The target is a cyclophilin-like domain-containing protein from Succinatimonas, and the sequence used here may be just one domain of it. Its binding site spans strands and loops, mixing aromatic side chains with polar and charged ones.

Target sequence: MIFACGTWGSIAMAQDVIMTINDTKYVVTVDENTAAGKLFLEVLPLSLNFENFGSNERIAYLPHKLDMNSYEEPISVKRGGMTYYVPWGNLAVFRKSFSCSADLAPLGAMSEEAISALEKSGSADVSFKLK

The starting design is a helical minibinder of 92 residues: MSAEERGREYYEELIRLRDPEKILERGLEILSSGDSGVIIAYMKVIAERGEEEPRELAEAAMRVGFEMVKENPEDDELYVALRTYFAEAFNQ

The binder's fourth and fifth helices lie across a surface that includes target Phe53, Tyr85 and Trp88. Every structure and binding outcome here is computed, not measured. Each variant is built from, and compared with, the best design so far, called the current lead.

## Variant 1: Phe66 to Met

With binder Phe66 mutated to Met, interaction with the target is predicted to be disfavoured. From helix 4, the Phe ring rests against target Phe53, Tyr85 and Trp88. Met keeps Phe53 and Trp88 but loses Tyr85, and binder residues 86 and 87 also give up contacts. A flexible chain probably fills this aromatic cluster less well than a flat ring. The starting design remains the lead.

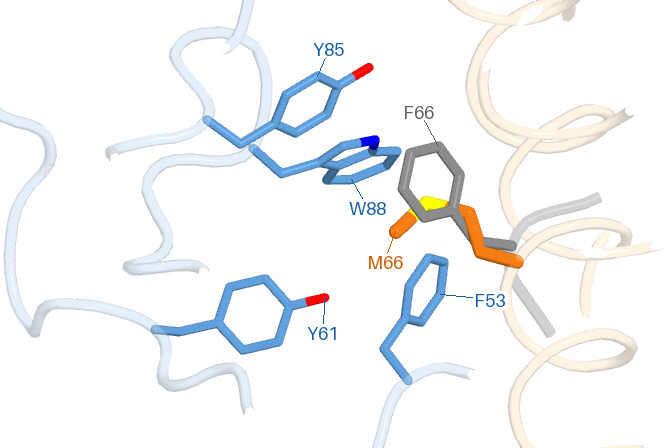
Phe66 to Met beside target Phe53, Tyr85 and Trp88, with the old side chain gray, the new one orange and target residues blue. The close-ups each come from a single predicted structure, whose polar contacts are dashed; some don't hold up in repeat predictions, and the text doesn't count them.

## Variant 2: Phe86 to Tyr

Modelled binding deteriorates after Phe86 to Tyr, in helix 5. Originally, this residue makes a backbone hydrogen bond with target Tyr85. The tyrosine instead touches and hydrogen bonds to target Trp88, while binder Ala87 loses target Ala102. The new contacts apparently do not repay the lost ones, and the mutation is dropped.

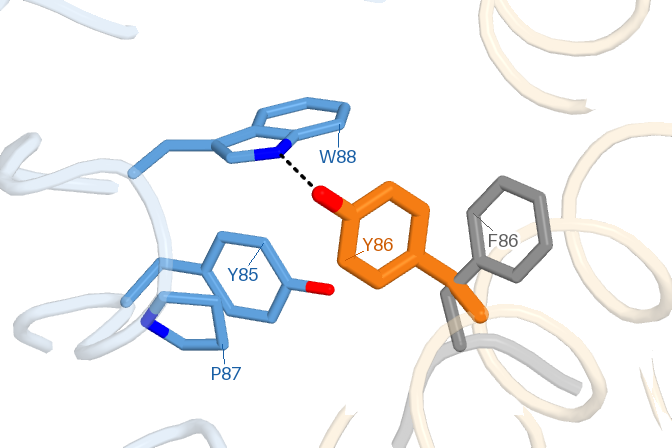
Phe86 to Tyr with target Tyr85, Pro87 and Trp88.

## Variant 3: Glu88 to Met

The binder bearing Glu88 to Met is expected to hold the target less well than the current lead. Neither side chain at this helix 5 position makes lasting contact with the target. The backbone hydrogen bond from binder Phe86 to target Tyr85 disappears, so the effect may be indirect. Glu88 stays.

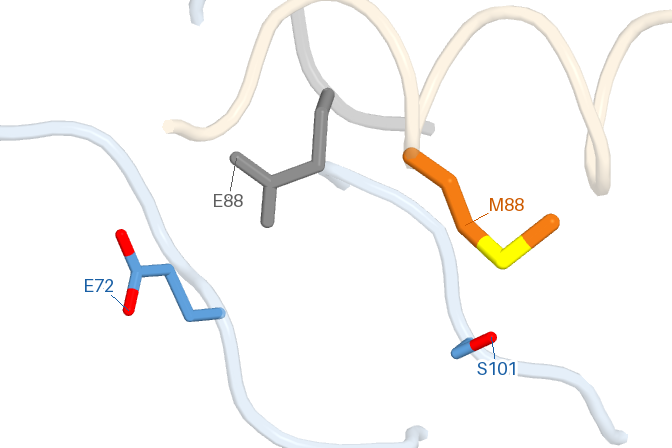
Glu88 to Met with target Glu72 and Ser101.

## Variant 4: Gly50 to Leu and Phe66 to Arg

With Gly50 to Leu and Phe66 to Arg together, the predicted interaction is strongly disfavoured. Binder position 50, in helix 3, stays off the target. Arg66 reaches target Phe53 and Trp88 but loses Tyr85, as Met did, though binder Leu82 and Phe90 gain contacts. A charge may sit poorly among these rings, but Leu50 could also disturb the fold. Neither mutation is kept.

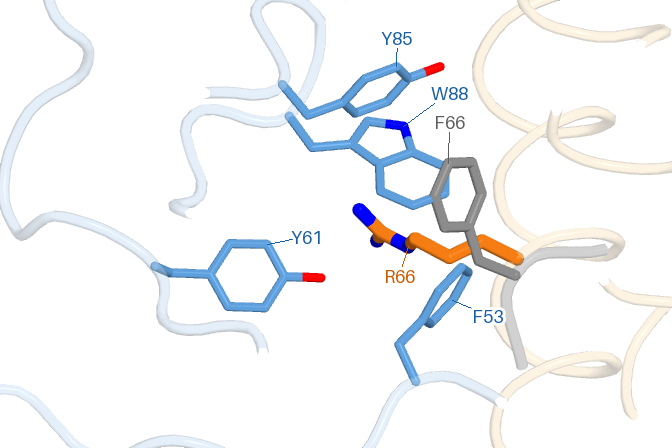
Phe66 to Arg with target Phe53, Tyr85 and Trp88.

## Variant 5: Leu82 to Tyr

Computed binding improves after Leu82 to Tyr. In helix 5, Leu touches only target Phe53. Tyr preserves that contact, extends to target Tyr85, and hydrogen bonds with both Tyr85 and Trp88. Tyrosine plausibly suits this spot because its ring joins the aromatic cluster while its hydroxyl finds polar partners there. Binder Phe86 meanwhile trades its backbone hydrogen bond for contact with target Pro87. This variant becomes the lead.

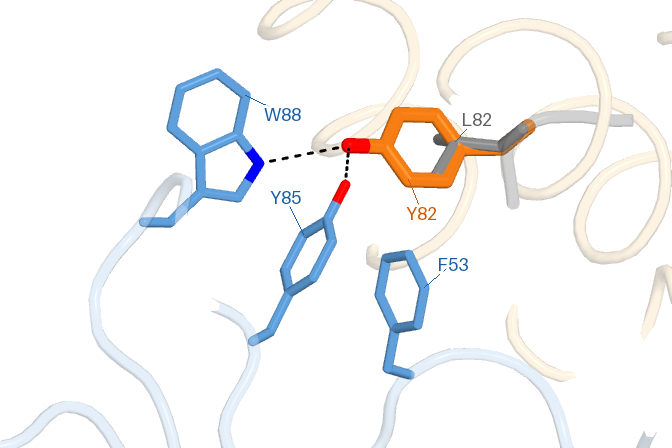
Leu82 to Tyr with target Phe53, Tyr85 and Trp88.

## Variant 6: Lys44 to Glu and Asn91 to Val

Carrying Lys44 to Glu and Asn91 to Val, the binder is predicted to grip the target better than the current lead. Position 44, in helix 3, is away from the interface. Near the end of helix 5, Asn91 hydrogen bonds to the backbone of target Ser101, whereas Val has no persistent partner.

Elsewhere, binder Met62 meets target Trp88, binder Ala87 gains a backbone hydrogen bond with target Ala102, and binder Asp76 loses its salt bridge to target Lys96. These shifts do not clearly explain the gain, and neither mutation can be credited alone. Both are carried forward.

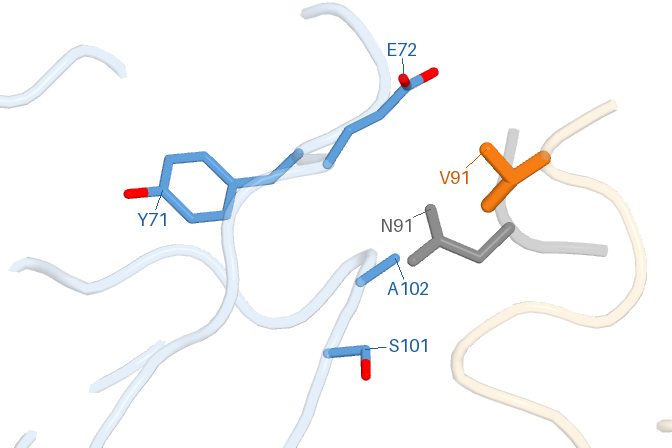
Asn91 to Val with target Tyr71, Glu72, Ser101 and Ala102.

## Variant 7: Phe66 to Leu

Under Phe66 to Leu, the modelled interaction is heavily disfavoured. In the current lead, Phe66 contacts target Phe53, Ile59, Tyr85 and Trp88. Leu retains only Phe53, and binder Tyr82 no longer rests against target Tyr85. Hydrophobicity alone seems insufficient, as the smaller, branched side chain does not span the cluster. Phe66 stays.

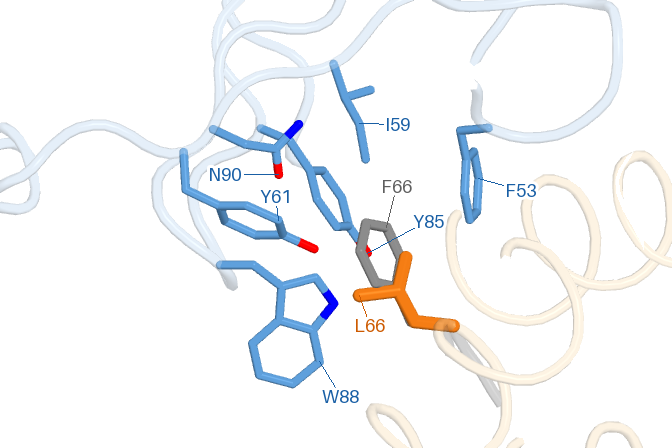
Phe66 to Leu with target Phe53, Ile59, Tyr85 and Trp88.

## Variant 8: Tyr82 to Leu

Predicted binding deteriorates sharply when Tyr82 goes back to Leu. Only the contact with target Phe53 survives, with the packing against Tyr85 and the hydrogen bonds to Tyr85 and Trp88 gone. Binder Lys70 also loses target Ile59 and Tyr61. The reversal supports the value of Tyr82 even with Glu44 and Val91 present, and the lead keeps it.

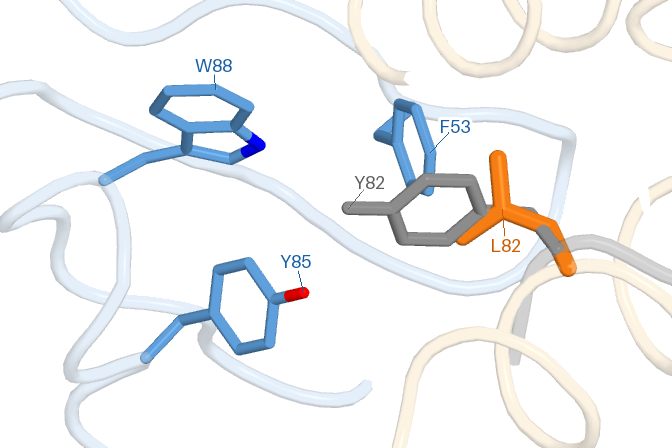
Tyr82 to Leu with target Phe53, Tyr85 and Trp88.

## Variant 9: Asp76 to Ser

The binder with Asp76 to Ser is expected to bind far less well than the current lead. Asp76, early in helix 5, hydrogen bonds to target Ser55. The variant cannot be placed reliably on the target, so its contacts are unknown. The carboxylate may anchor this edge of the interface or steady the helix start, but both ideas are tentative. Asp76 is retained.

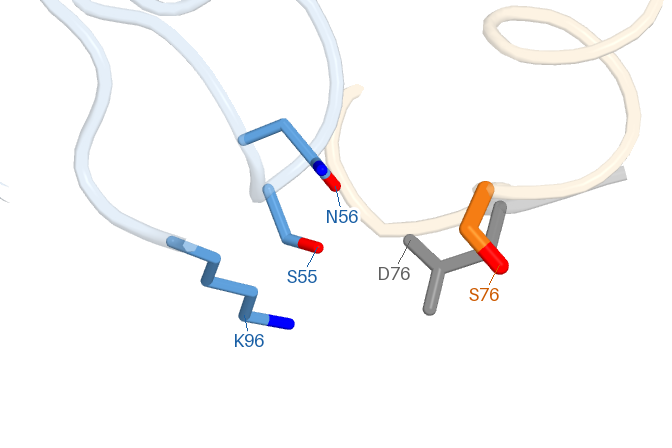
Asp76 to Ser, laid onto the earlier design's pose, with target Ser55, Asn56 and Lys96.

## Variant 10: Phe66 to Tyr

With Phe66 to Tyr, the computed interaction is disfavoured. The ring still meets target Phe53, Tyr85 and Trp88 and gains a hydrogen bond to target Asn90, but contact with Ile59 is lost. The hydroxyl may displace the ring or be costly to bury, so an added hydrogen bond need not be a net gain. The lead is unchanged.

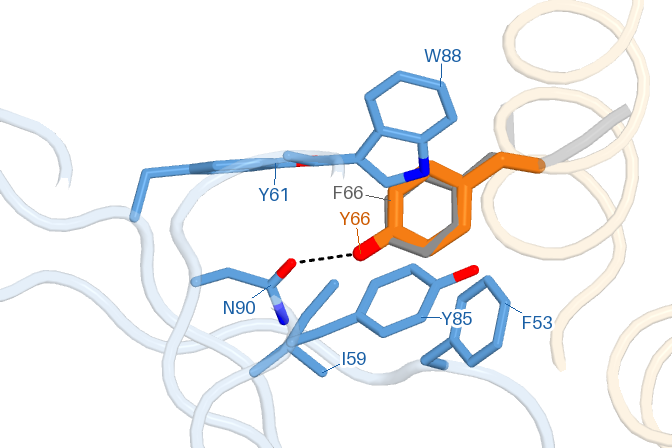
Phe66 to Tyr with target Phe53, Ile59, Tyr85, Trp88 and Asn90.

## Variant 11: Arg83 to Ser and Ala87 to Ser

Modelled binding weakens after Arg83 to Ser and Ala87 to Ser, both in helix 5. Arg83 forms a salt bridge with target Glu57 and lies along target Tyr85, Phe98 and Leu104, whereas Ser merely grazes Phe98. At binder position 87, a backbone hydrogen bond with target Ala102 gives way to a hydrogen bond with Ser101. Losing arginine's reach and charge is a plausible cause, though untested alone. Both mutations are dropped.

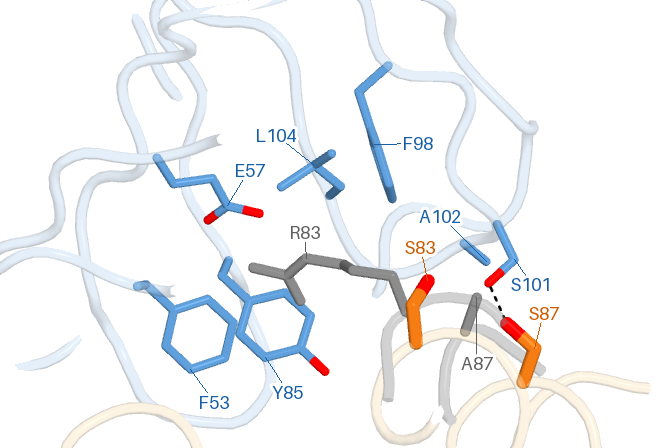
Arg83 to Ser and Ala87 to Ser with target Phe53, Glu57, Phe98, Ser101, Ala102 and Leu104.

## Variant 12: Glu67 to Arg

Bearing Glu67 to Arg, the binder is predicted to hold the target much more weakly than the current lead. Glu67, in helix 4, only brushes target Tyr61, and Arg finds no lasting partner. Binder Lys70 loses target Ile59, while binder Glu59 gains target Trp88. These contacts hardly explain so large a drop, though the charge reversal might unsettle nearby Lys70. Glu67 stays.

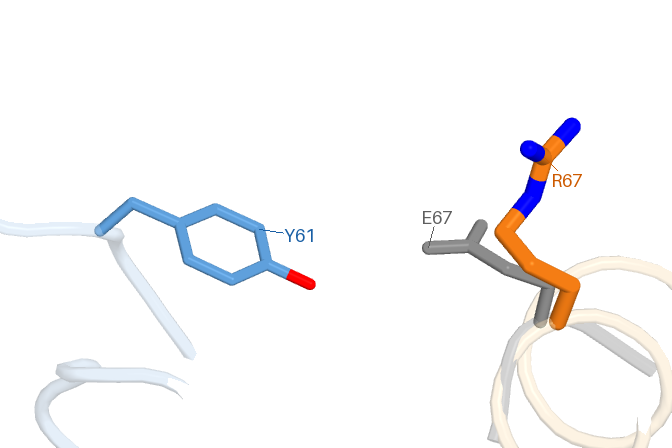
Glu67 to Arg with target Tyr61.

## Variant 13: Phe66 to Leu and Glu88 to Asp

Under Phe66 to Leu with Glu88 to Asp, the predicted interaction is strongly disfavoured. Leu66 touches target Phe53 and Trp88 but misses Ile59 and Tyr85. Binder position 88 swaps a glancing contact with target Ser101 for one with Ala102. Leu66 alone already brings a large loss, so it probably accounts for this one. Neither mutation is kept.

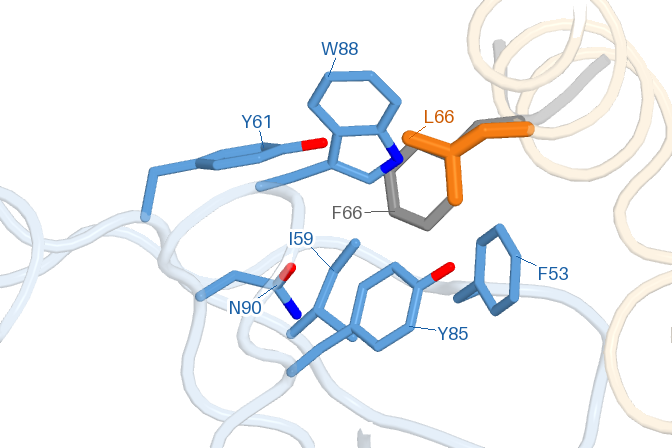
Phe66 to Leu with target Phe53, Ile59, Tyr85 and Trp88.

## Variant 14: Glu88 to Lys

Computed binding remains comparable after Glu88 to Lys. Glu skims target Ser101, and Lys skims target Glu72, Ser101 and Ala102 without forming a salt bridge. This peripheral position seems to tolerate either charge, and the lead keeps Glu88.

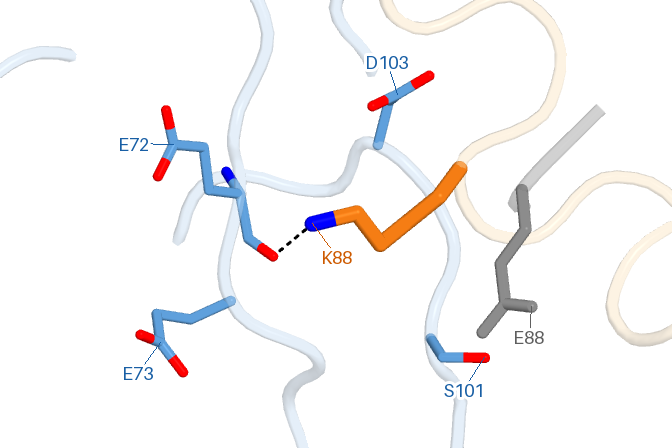
Glu88 to Lys with target Glu72, Glu73, Ser101 and Asp103.

## Variant 15: Phe86 to Tyr

The binder bearing Phe86 to Tyr is expected to stick to the target better than the current lead. Phe86 has no persistent target contact in this background, while Tyr nestles against target Pro87, Trp88 and Asp103. Binder Asp76 also engages target Ser55 more fully, although binder Met62 and Ala87 lose contacts.

The same mutation set back the starting design. Since then Tyr82, Glu44 and Val91 have arrived, and residue 86 no longer has a backbone hydrogen bond to give up, which may explain the difference. This variant becomes the lead.

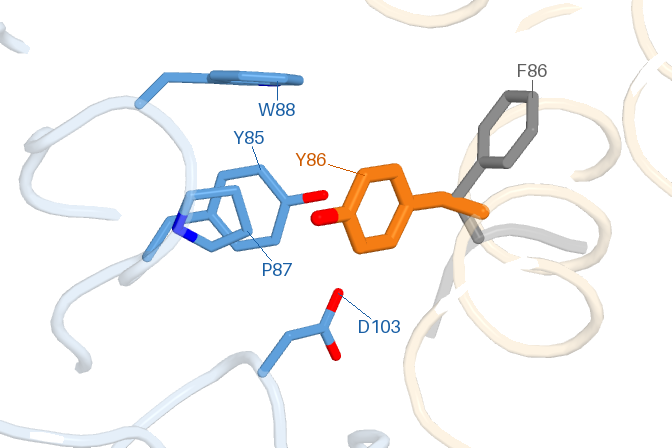
Phe86 to Tyr with target Tyr85, Pro87, Trp88 and Asp103.

## Variant 16: Asp76 to Ile and Tyr79 to Glu

With Asp76 to Ile and Tyr79 to Glu, the modelled interaction is heavily disfavoured. Ile76 loses the hydrogen bonds to target Ser55 and only grazes it. Tyr79, also in helix 5, covers target Phe53, Gly54, Asn56, Glu57 and Phe98 and hydrogen bonds to Glu57. Glu79 gains hydrogen bonds to the target's Ser55 and Asn56 backbone, but loses Phe98 and brings negative charge close to Glu57. Either mutation could be costly, and both are dropped.

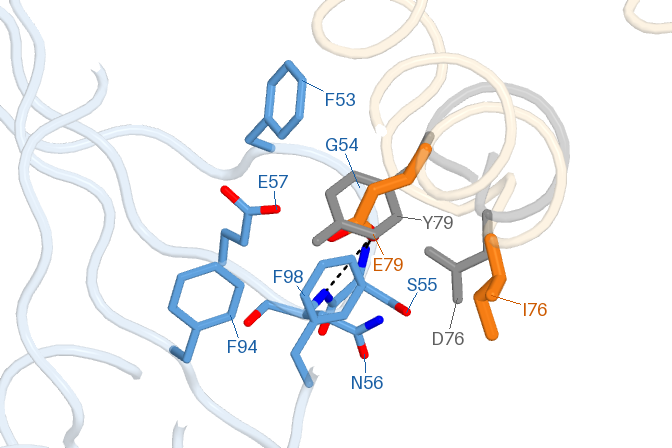
Asp76 to Ile and Tyr79 to Glu with target Phe53, Ser55, Asn56, Glu57 and Phe98.

## Variant 17: Tyr79 to Thr

Predicted binding falls steeply after Tyr79 to Thr. Of the tyrosine's broad footprint, Thr keeps only target Phe53, and the hydrogen bond to target Glu57 vanishes. Binder Asp76 regains its salt bridge with target Lys96, but this does not compensate. Thr has a hydroxyl too, yet apparently lacks the necessary reach and ring surface. Tyr79 stays.

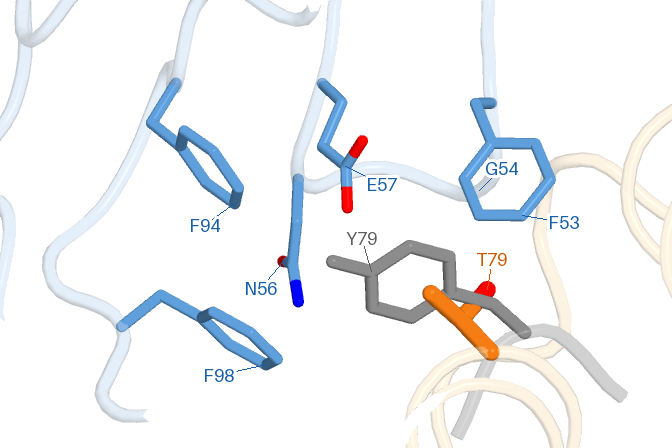
Tyr79 to Thr with target Phe53, Gly54, Asn56, Glu57 and Phe98.

## What the target wants

The best design overall is variant 15, which carries Lys44 to Glu, Leu82 to Tyr, Phe86 to Tyr and Asn91 to Val. It is predicted to bind far better than the starting design, with a confidently modelled interface.

Final sequence: MSAEERGREYYEELIRLRDPEKILERGLEILSSGDSGVIIAYMEVIAERGEEEPRELAEAAMRVGFEMVKENPEDDELYVAYRTYYAEAFVQ

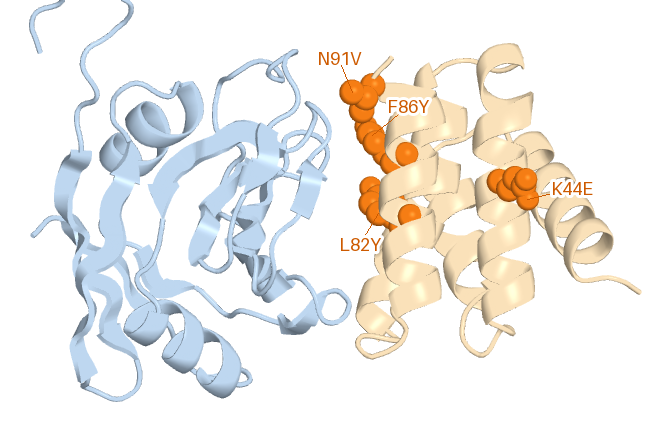
The whole final complex, with the target pale blue, the binder pale orange and side chains that differ from the start as orange spheres.

The predictions favour an aromatic core on binder helices 4 and 5. Position 66 prefers Phe against target Phe53, Tyr85 and Trp88. Position 82 prefers Tyr, which combines packing with hydrogen bonds to the same cluster, and position 79 prefers Tyr reaching target Glu57 and Phe98. Tyr86 helps beside target Pro87, Trp88 and Asp103, but only in the later background.

Around that core, the predictions favour keeping binder Asp76 at target Ser55 and Glu67 in helix 4. Arg83 opposite target Glu57 also looks useful, though it was changed only in a pair. Binder Lys70 forms a salt bridge with target Glu51 but was never varied, and Glu44 and Val91 are supported only together.

The models argue against replacing the core rings with smaller or flexible side chains, adding a hydroxyl at binder position 66, putting Arg at 67 or Met at 88, and probably placing an acid next to target Glu57.